# Designing a nanobody against a PIN domain-containing protein

The target is a PIN domain-containing protein from Bacteroidales.

Target sequence: MKHYFVDTNVVIDMLADREGYADAACELFDAAGRGEVHLSICALSYSTIYYILRKYAGKENAISSLRDLTDYVSILPVDAEVIRKALYSEFSDYEDAIQHYAALQDASVEGIITRNIKDYEAVI

Starting nanobody, numbered sequentially along the chain: QVQLQESGGGLVQPGGSLRLSCAASGFTFSRRYMYWVRQAPEKGLEWVSTIHWSGSSTYYKDSVKGRFTVSRDNAKNTLYLQMNSLKPEDAAQYYCARLNIESDSGWYRGQGTQVTVSS

Every structure, gain, loss and neutral result here is a computational estimate, not a measurement.

## The three binding loops

Does aspartate in place of the binder's Gly106 favour or disfavour binding? It is predicted to disfavour it, so the starting design remains the running best. Either residue at this CDR3 position only grazes target Tyr56, but binder Ile101 loses its packing against target Ile52. Replacing a flexible glycine may shift the loop.

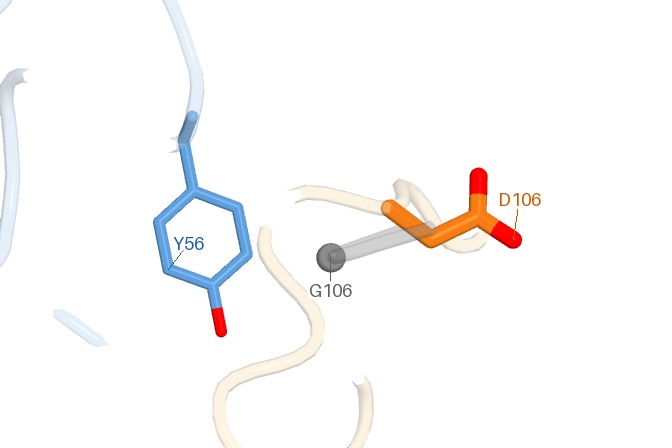
Aspartate (orange) in place of binder Gly106 (gray), with target Tyr56 (blue). Throughout, dashed lines are the polar contacts of just the one model drawn; some don't hold up in repeat predictions, and the text doesn't count them.

Does glutamine in place of Tyr59, in the binder's CDR2, affect binding? It doesn't appear to in the prediction, and the change is not kept. Tyrosine packs against target Ser64 and Asp68 and hydrogen-bonds to Asp68. Glutamine retains only the Ser64 packing, which suggests that this link to Asp68 is dispensable.

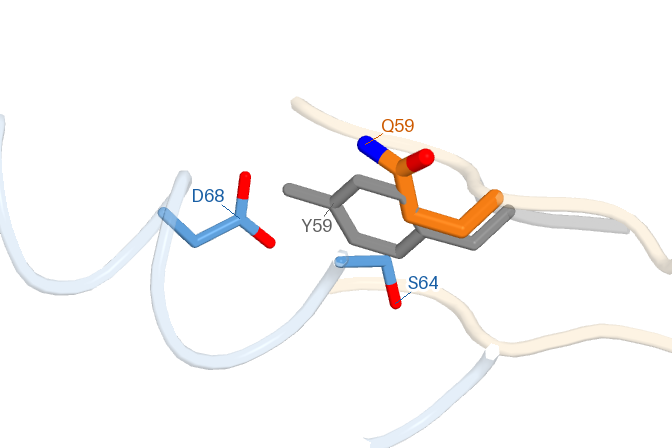
Glutamine in place of binder Tyr59, with target Ser64 and Asp68.

Is binding worse or better with asparagine in place of Leu99 in CDR3? Far worse, by prediction. Leucine rests against target Ala16, while the candidate has no reliable placement on the target. A polar amide probably suits this small hydrophobic contact poorly.

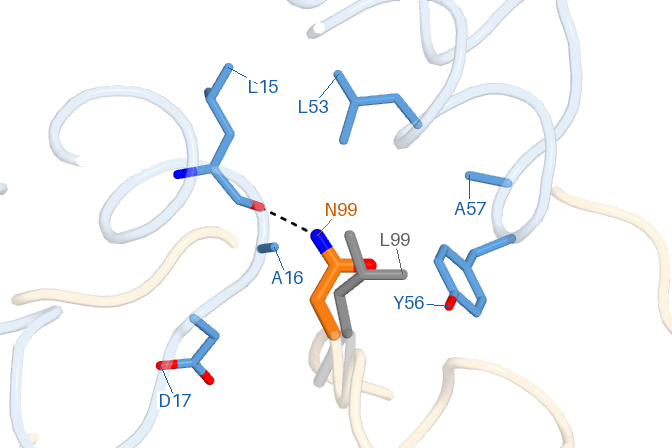
Asparagine in place of binder Leu99, with target Leu15, Ala16, Asp17 and Tyr56.

What is the verdict on valine in place of the binder's Thr28, tyrosine in place of Arg31 and leucine in place of Gly106? Strongly detrimental, as modelled. In CDR1, Thr28 brushes target Asp23, while Arg31 packs against it and forms a salt bridge with target Glu27. Gly106 lies at the edge of target Tyr56. The candidate yields no trustworthy bound structure, and the blame cannot be assigned to any one change.

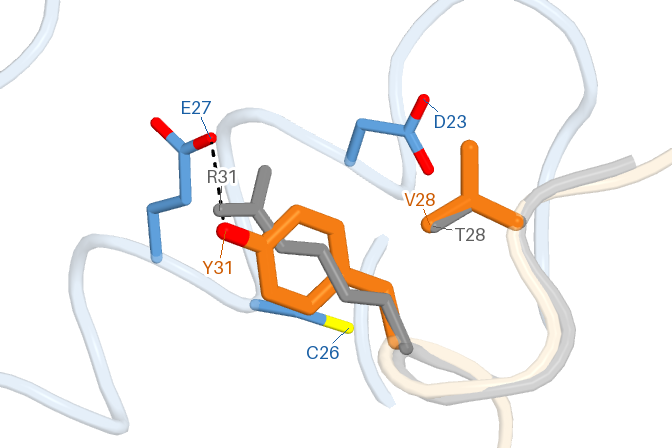
Tyrosine in place of binder Arg31 and valine in place of Thr28, with target Asp23, Cys26 and Glu27.

How does lysine in place of Trp107 in CDR3 affect the favourability of binding? Its computed favourability drops sharply. Tryptophan packs against target Ala57, and with lysine the binder's position becomes uncertain. A flexible, charged chain is probably a poor substitute for a broad ring against a nonpolar surface.

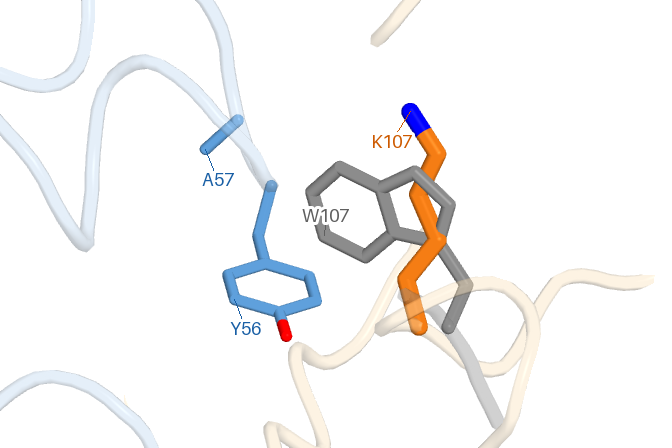
Lysine in place of binder Trp107, with target Tyr56 and Ala57.

Do leucine in place of the binder's Arg32, histidine in place of Tyr33 and glycine in place of Ser103 improve, impair or maintain binding? They are expected to impair it severely. Arg32 forms salt bridges with target Asp17 and Asp23, Tyr33 contacts target Leu15 and Asp68, and Ser103 skims target Tyr56. No dependable complex emerges after the changes. Losing the charge pairing is a plausible cause, though this candidate does not isolate it.

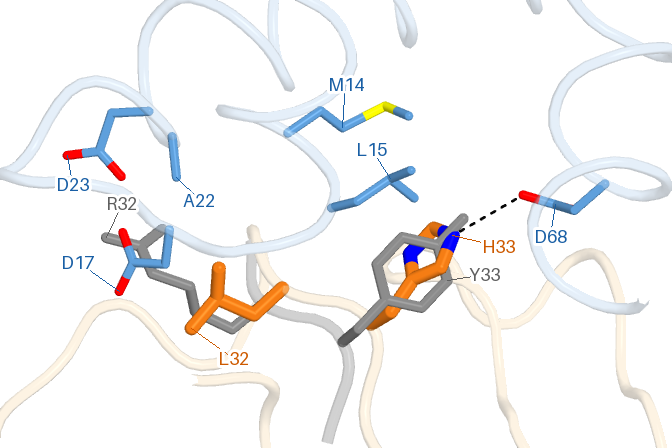
Leucine in place of binder Arg32 and histidine in place of Tyr33, with target Leu15, Asp17, Asp23 and Asp68.

## CDR1 and the helices it faces

Does methionine in place of the binder's Tyr33 favour or disfavour binding? The prediction is that it disfavours binding. Tyrosine packs against target Leu15 and hydrogen-bonds to target Asp68, while the methionine candidate cannot be placed with confidence. Methionine is hydrophobic but lacks the ring and the hydroxyl, either of which may matter.

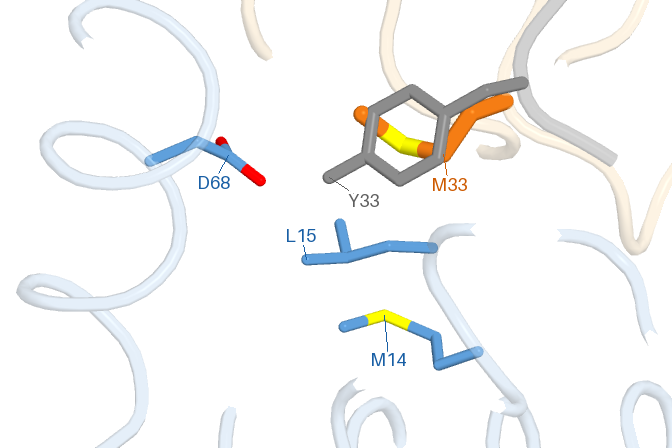
Methionine in place of binder Tyr33, with target Met14, Leu15 and Asp68.

Does glycine in place of the binder's Arg31 affect binding? It seems to: predicted binding weakens. The packing against target Asp23 and the salt bridge to Glu27 give way to a faint touch on Cys26. Binder Lys61 also loses its salt bridge to target Glu60. Position 31 appears to need a side chain that reaches the helix.

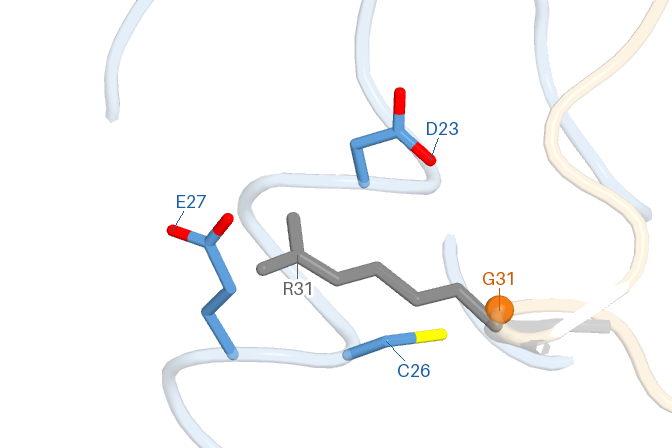
Glycine in place of binder Arg31, with target Asp23, Cys26 and Glu27.

Is binding worse or better with threonine in place of the binder's Tyr33? Much worse, as computed, and no clear binding arrangement remains. Threonine has a hydroxyl but is probably too short to reproduce tyrosine's contacts with target Leu15 and Asp68. Methionine's smaller penalty suggests that bulk and reach matter here.

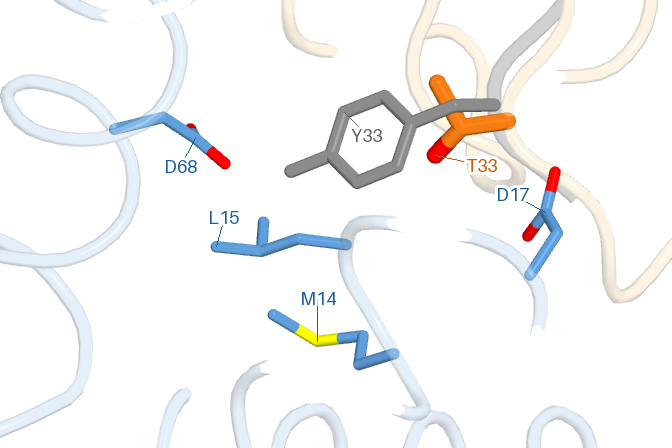
Threonine in place of binder Tyr33, with target Met14, Leu15, Asp17 and Asp68.

## Loop serines near target Tyr56 and Asp68

What is the verdict on aspartate in place of Ser105 in CDR3? Beneficial in the prediction, and this candidate becomes the running best. Serine has no steady contact with the target, and aspartate only brushes target Tyr56. In the binder's framework, Trp47 gains packing against target Ala57. The local contacts do not explain the gain, which may be indirect.

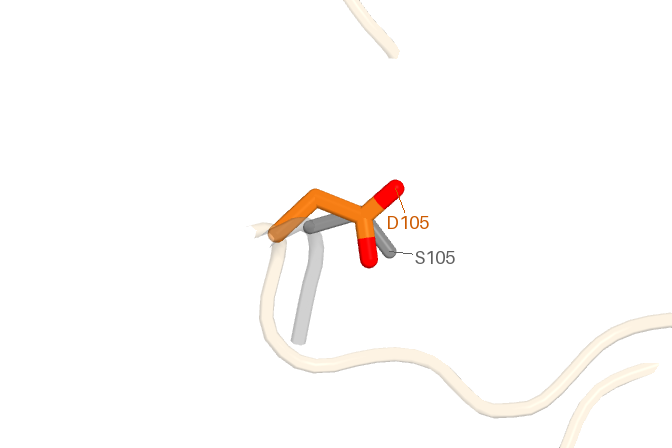
Aspartate in place of binder Ser105, with no target residue close enough to draw.

Does threonine in place of Ser57 in CDR2 improve, impair or maintain binding? It is expected to impair it. Serine hydrogen-bonds to target Asp68, which threonine hardly reaches. Packing is also lost between binder Trp47 and target Ala57, and between binder Asp62 and target Glu60. The added methyl may turn the hydroxyl away from its partner.

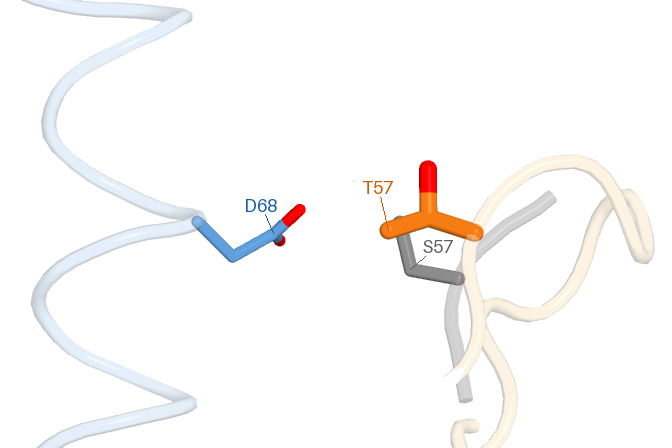
Threonine in place of binder Ser57, with target Asp68.

## The target's acidic stretch from Asp17 to Asp30

Does phenylalanine in place of the binder's Arg31 favour or disfavour binding? It disfavours modelled binding. The ring lies against target Cys26 and Asp30, giving up arginine's packing on Asp23 and salt bridge with Glu27. Binder Trp47 and Asp62 again lose their packing on target Ala57 and Glu60. Bulk alone seems insufficient when it misses Asp23 and Glu27.

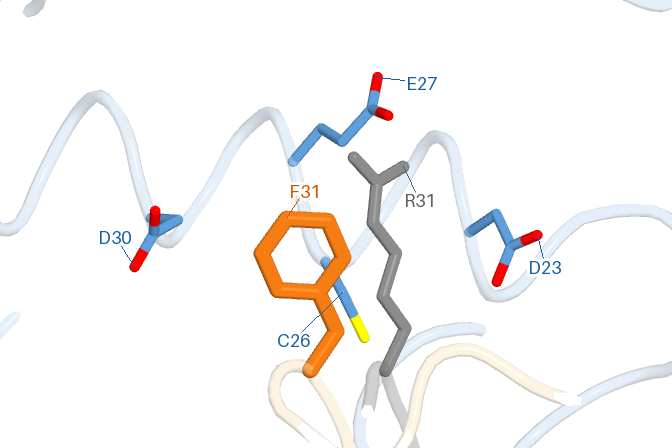
Phenylalanine in place of binder Arg31, with target Asp23, Cys26, Glu27 and Asp30.

Does tyrosine in place of Trp53 in CDR2 affect binding? It seems to: predicted binding improves, and Tyr53 joins Asp105 in the running best. Tyrosine keeps tryptophan's packing against target Met14, Cys26 and Asp30 and the hydrogen bond to Asp30. It adds a hydrogen bond to the backbone of Cys26, which may account for the gain.

Elsewhere, binder Arg31 gains packing on target Cys26 and binder Arg98 on target Asp17. The backbones of binder Leu99 and target Asp17 also form a hydrogen bond.

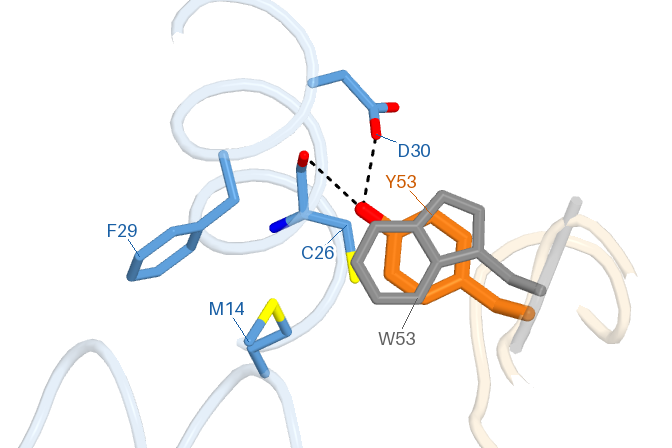
Tyrosine in place of binder Trp53, with target Met14, Cys26, Phe29 and Asp30.

Is binding worse or better with aspartate in place of the binder's Arg31, aspartate in place of Glu102 and phenylalanine in place of Trp107? Worse, by prediction. Arg31 now forms salt bridges with target Glu27 and Asp30; aspartate loses them and puts a negative charge beside target Asp23. Position 102 keeps its salt bridge to target Arg18. Phenylalanine holds target Tyr56 but lets go of Ala57, and binder Leu99 loses its backbone bond to target Asp17. Charge repulsion is a reasonable suspect, but the effects cannot be separated.

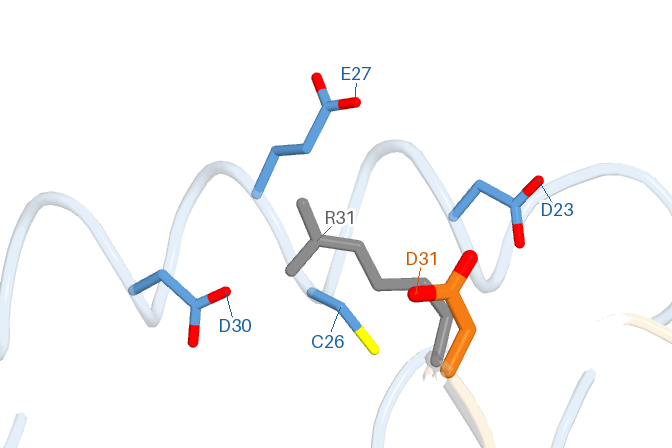
Aspartate in place of binder Arg31, with target Asp23, Cys26, Glu27 and Asp30.

With Tyr53 and Asp105 in the binder, how does glycine in place of Arg31 affect the favourability of binding? Computed favourability goes down, as it does in the starting design. Arginine's packing on target Asp23 and Cys26 and its salt bridges to Glu27 and Asp30 shrink to a light touch on Cys26. The improvements elsewhere apparently do not make this side chain expendable.

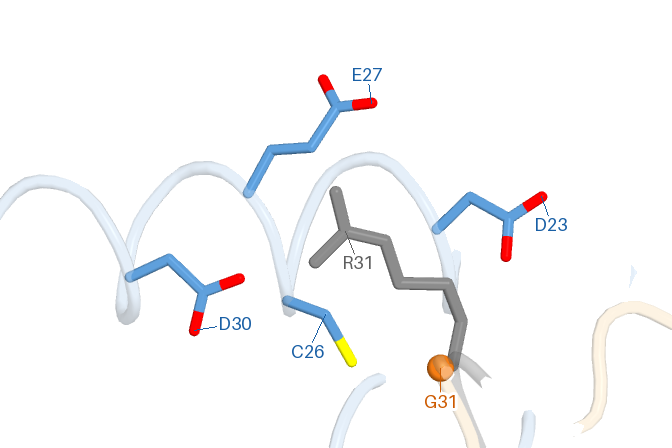
Glycine in place of binder Arg31, with target Asp23, Cys26, Glu27 and Asp30.

Does glutamate in place of the binder's Arg32 improve, impair or maintain binding? It is expected to impair it greatly. Arginine pairs with target Asp17 and Asp23 and packs against Ala22, whereas glutamate leaves no convincing bound orientation. This single change reverses a charge between acidic residues, probably turning attraction into repulsion.

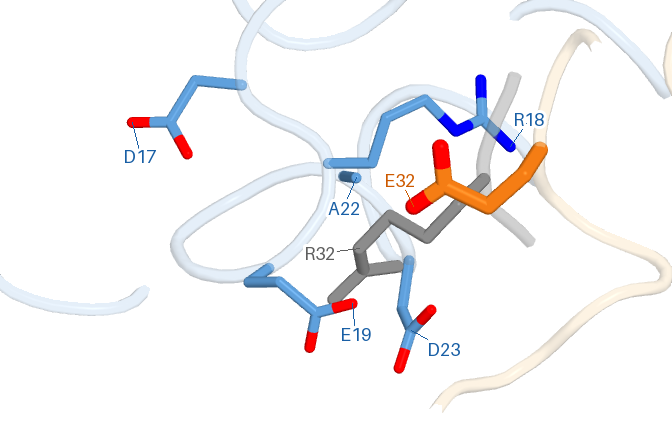
Glutamate in place of binder Arg32, with target Asp17, Ala22 and Asp23.

Does phenylalanine in place of the binder's Tyr53 favour or disfavour binding? It is predicted to disfavour it. The ring still packs against target Met14, Cys26 and Asp30, but the hydrogen bonds to Asp30 and the Cys26 backbone disappear. Binder Leu99 also loses its backbone bond to target Asp17, and binder Trp107 its packing on target Tyr56. Since only the hydroxyl is removed, the comparison points to its value.

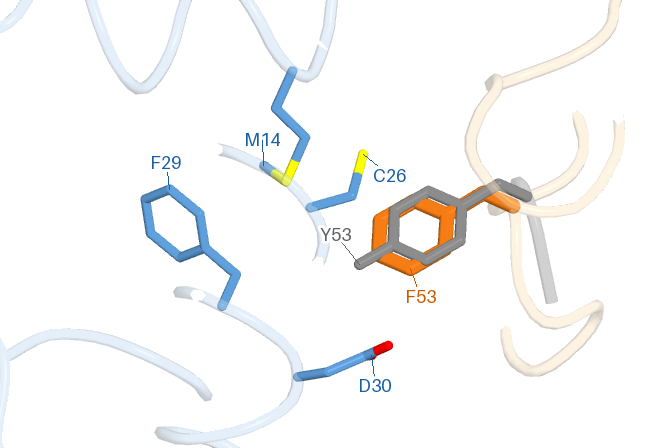
Phenylalanine in place of binder Tyr53, with target Met14, Cys26, Phe29 and Asp30.

Do tyrosine in place of the binder's Arg31, tyrosine in place of Glu102 and glycine in place of Asp104 affect binding? They seem to: modelled binding improves, and all three are kept. Tyr31 trades arginine's salt bridges for packing along target Asp23, Cys26 and Glu27. In CDR3, Tyr102 replaces a salt bridge to target Arg18 with packing against it, and hydrogen-bonds to target Arg115. Position 104 has no steady target contact before or after.

Binder Thr28 gains packing on target Asp23, while binder Arg98 loses its packing on target Asp17. No single change can take the credit, especially as Tyr31 also appears in an earlier combination that fares far worse.

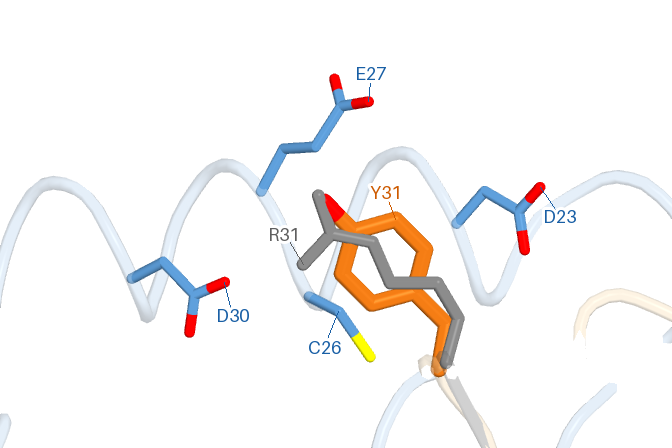
Tyrosine in place of binder Arg31, with target Asp23, Cys26, Glu27 and Asp30.

## The whole interface

The overall best design carries Tyr31, Tyr53, Tyr102, Gly104 and Asp105. It is predicted to bind far better than the starting nanobody, and its interface is modelled with confidence.

Final sequence: QVQLQESGGGLVQPGGSLRLSCAASGFTFSYRYMYWVRQAPEKGLEWVSTIHYSGSSTYYKDSVKGRFTVSRDNAKNTLYLQMNSLKPEDAAQYYCARLNIYSGDGWYRGQGTQVTVSS

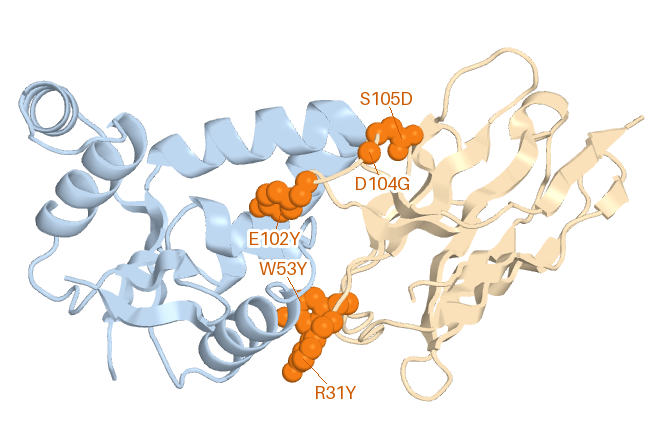
The final complex, with the target pale blue, the binder pale orange and the side chains that differ from the start as orange spheres.

In CDR1, the predictions favour arginine at 32, paired with target Asp17 and Asp23, and tyrosine at 33, which in the final design packs against target Met14 and Leu15. Position 31 appears to need a large side chain that engages target Asp23 and Glu27: arginine, or tyrosine in the final combination.

In CDR2, they favour well-placed hydroxyls. Tyrosine at 53 reaches target Asp30 and the Cys26 backbone, and serine at 57 reaches target Asp68. Position 59 tolerates glutamine.

In CDR3, they favour keeping hydrophobic Leu99 and Trp107 against the patch formed by target Ala16, Tyr56 and Ala57. Binder Ile101 packs alongside them, though it is never varied. Asp105 helps with little direct contact, while Tyr102 and Gly104 are supported only together with Tyr31.

The predictions argue against negative charge at binder positions 32 and 106, and probably at 31. They also disfavour glycine or phenylalanine at 31, smaller side chains at 33, loss of the hydroxyl at 53, threonine at 57, and polar or charged replacements for the hydrophobic residues at 99 and 107.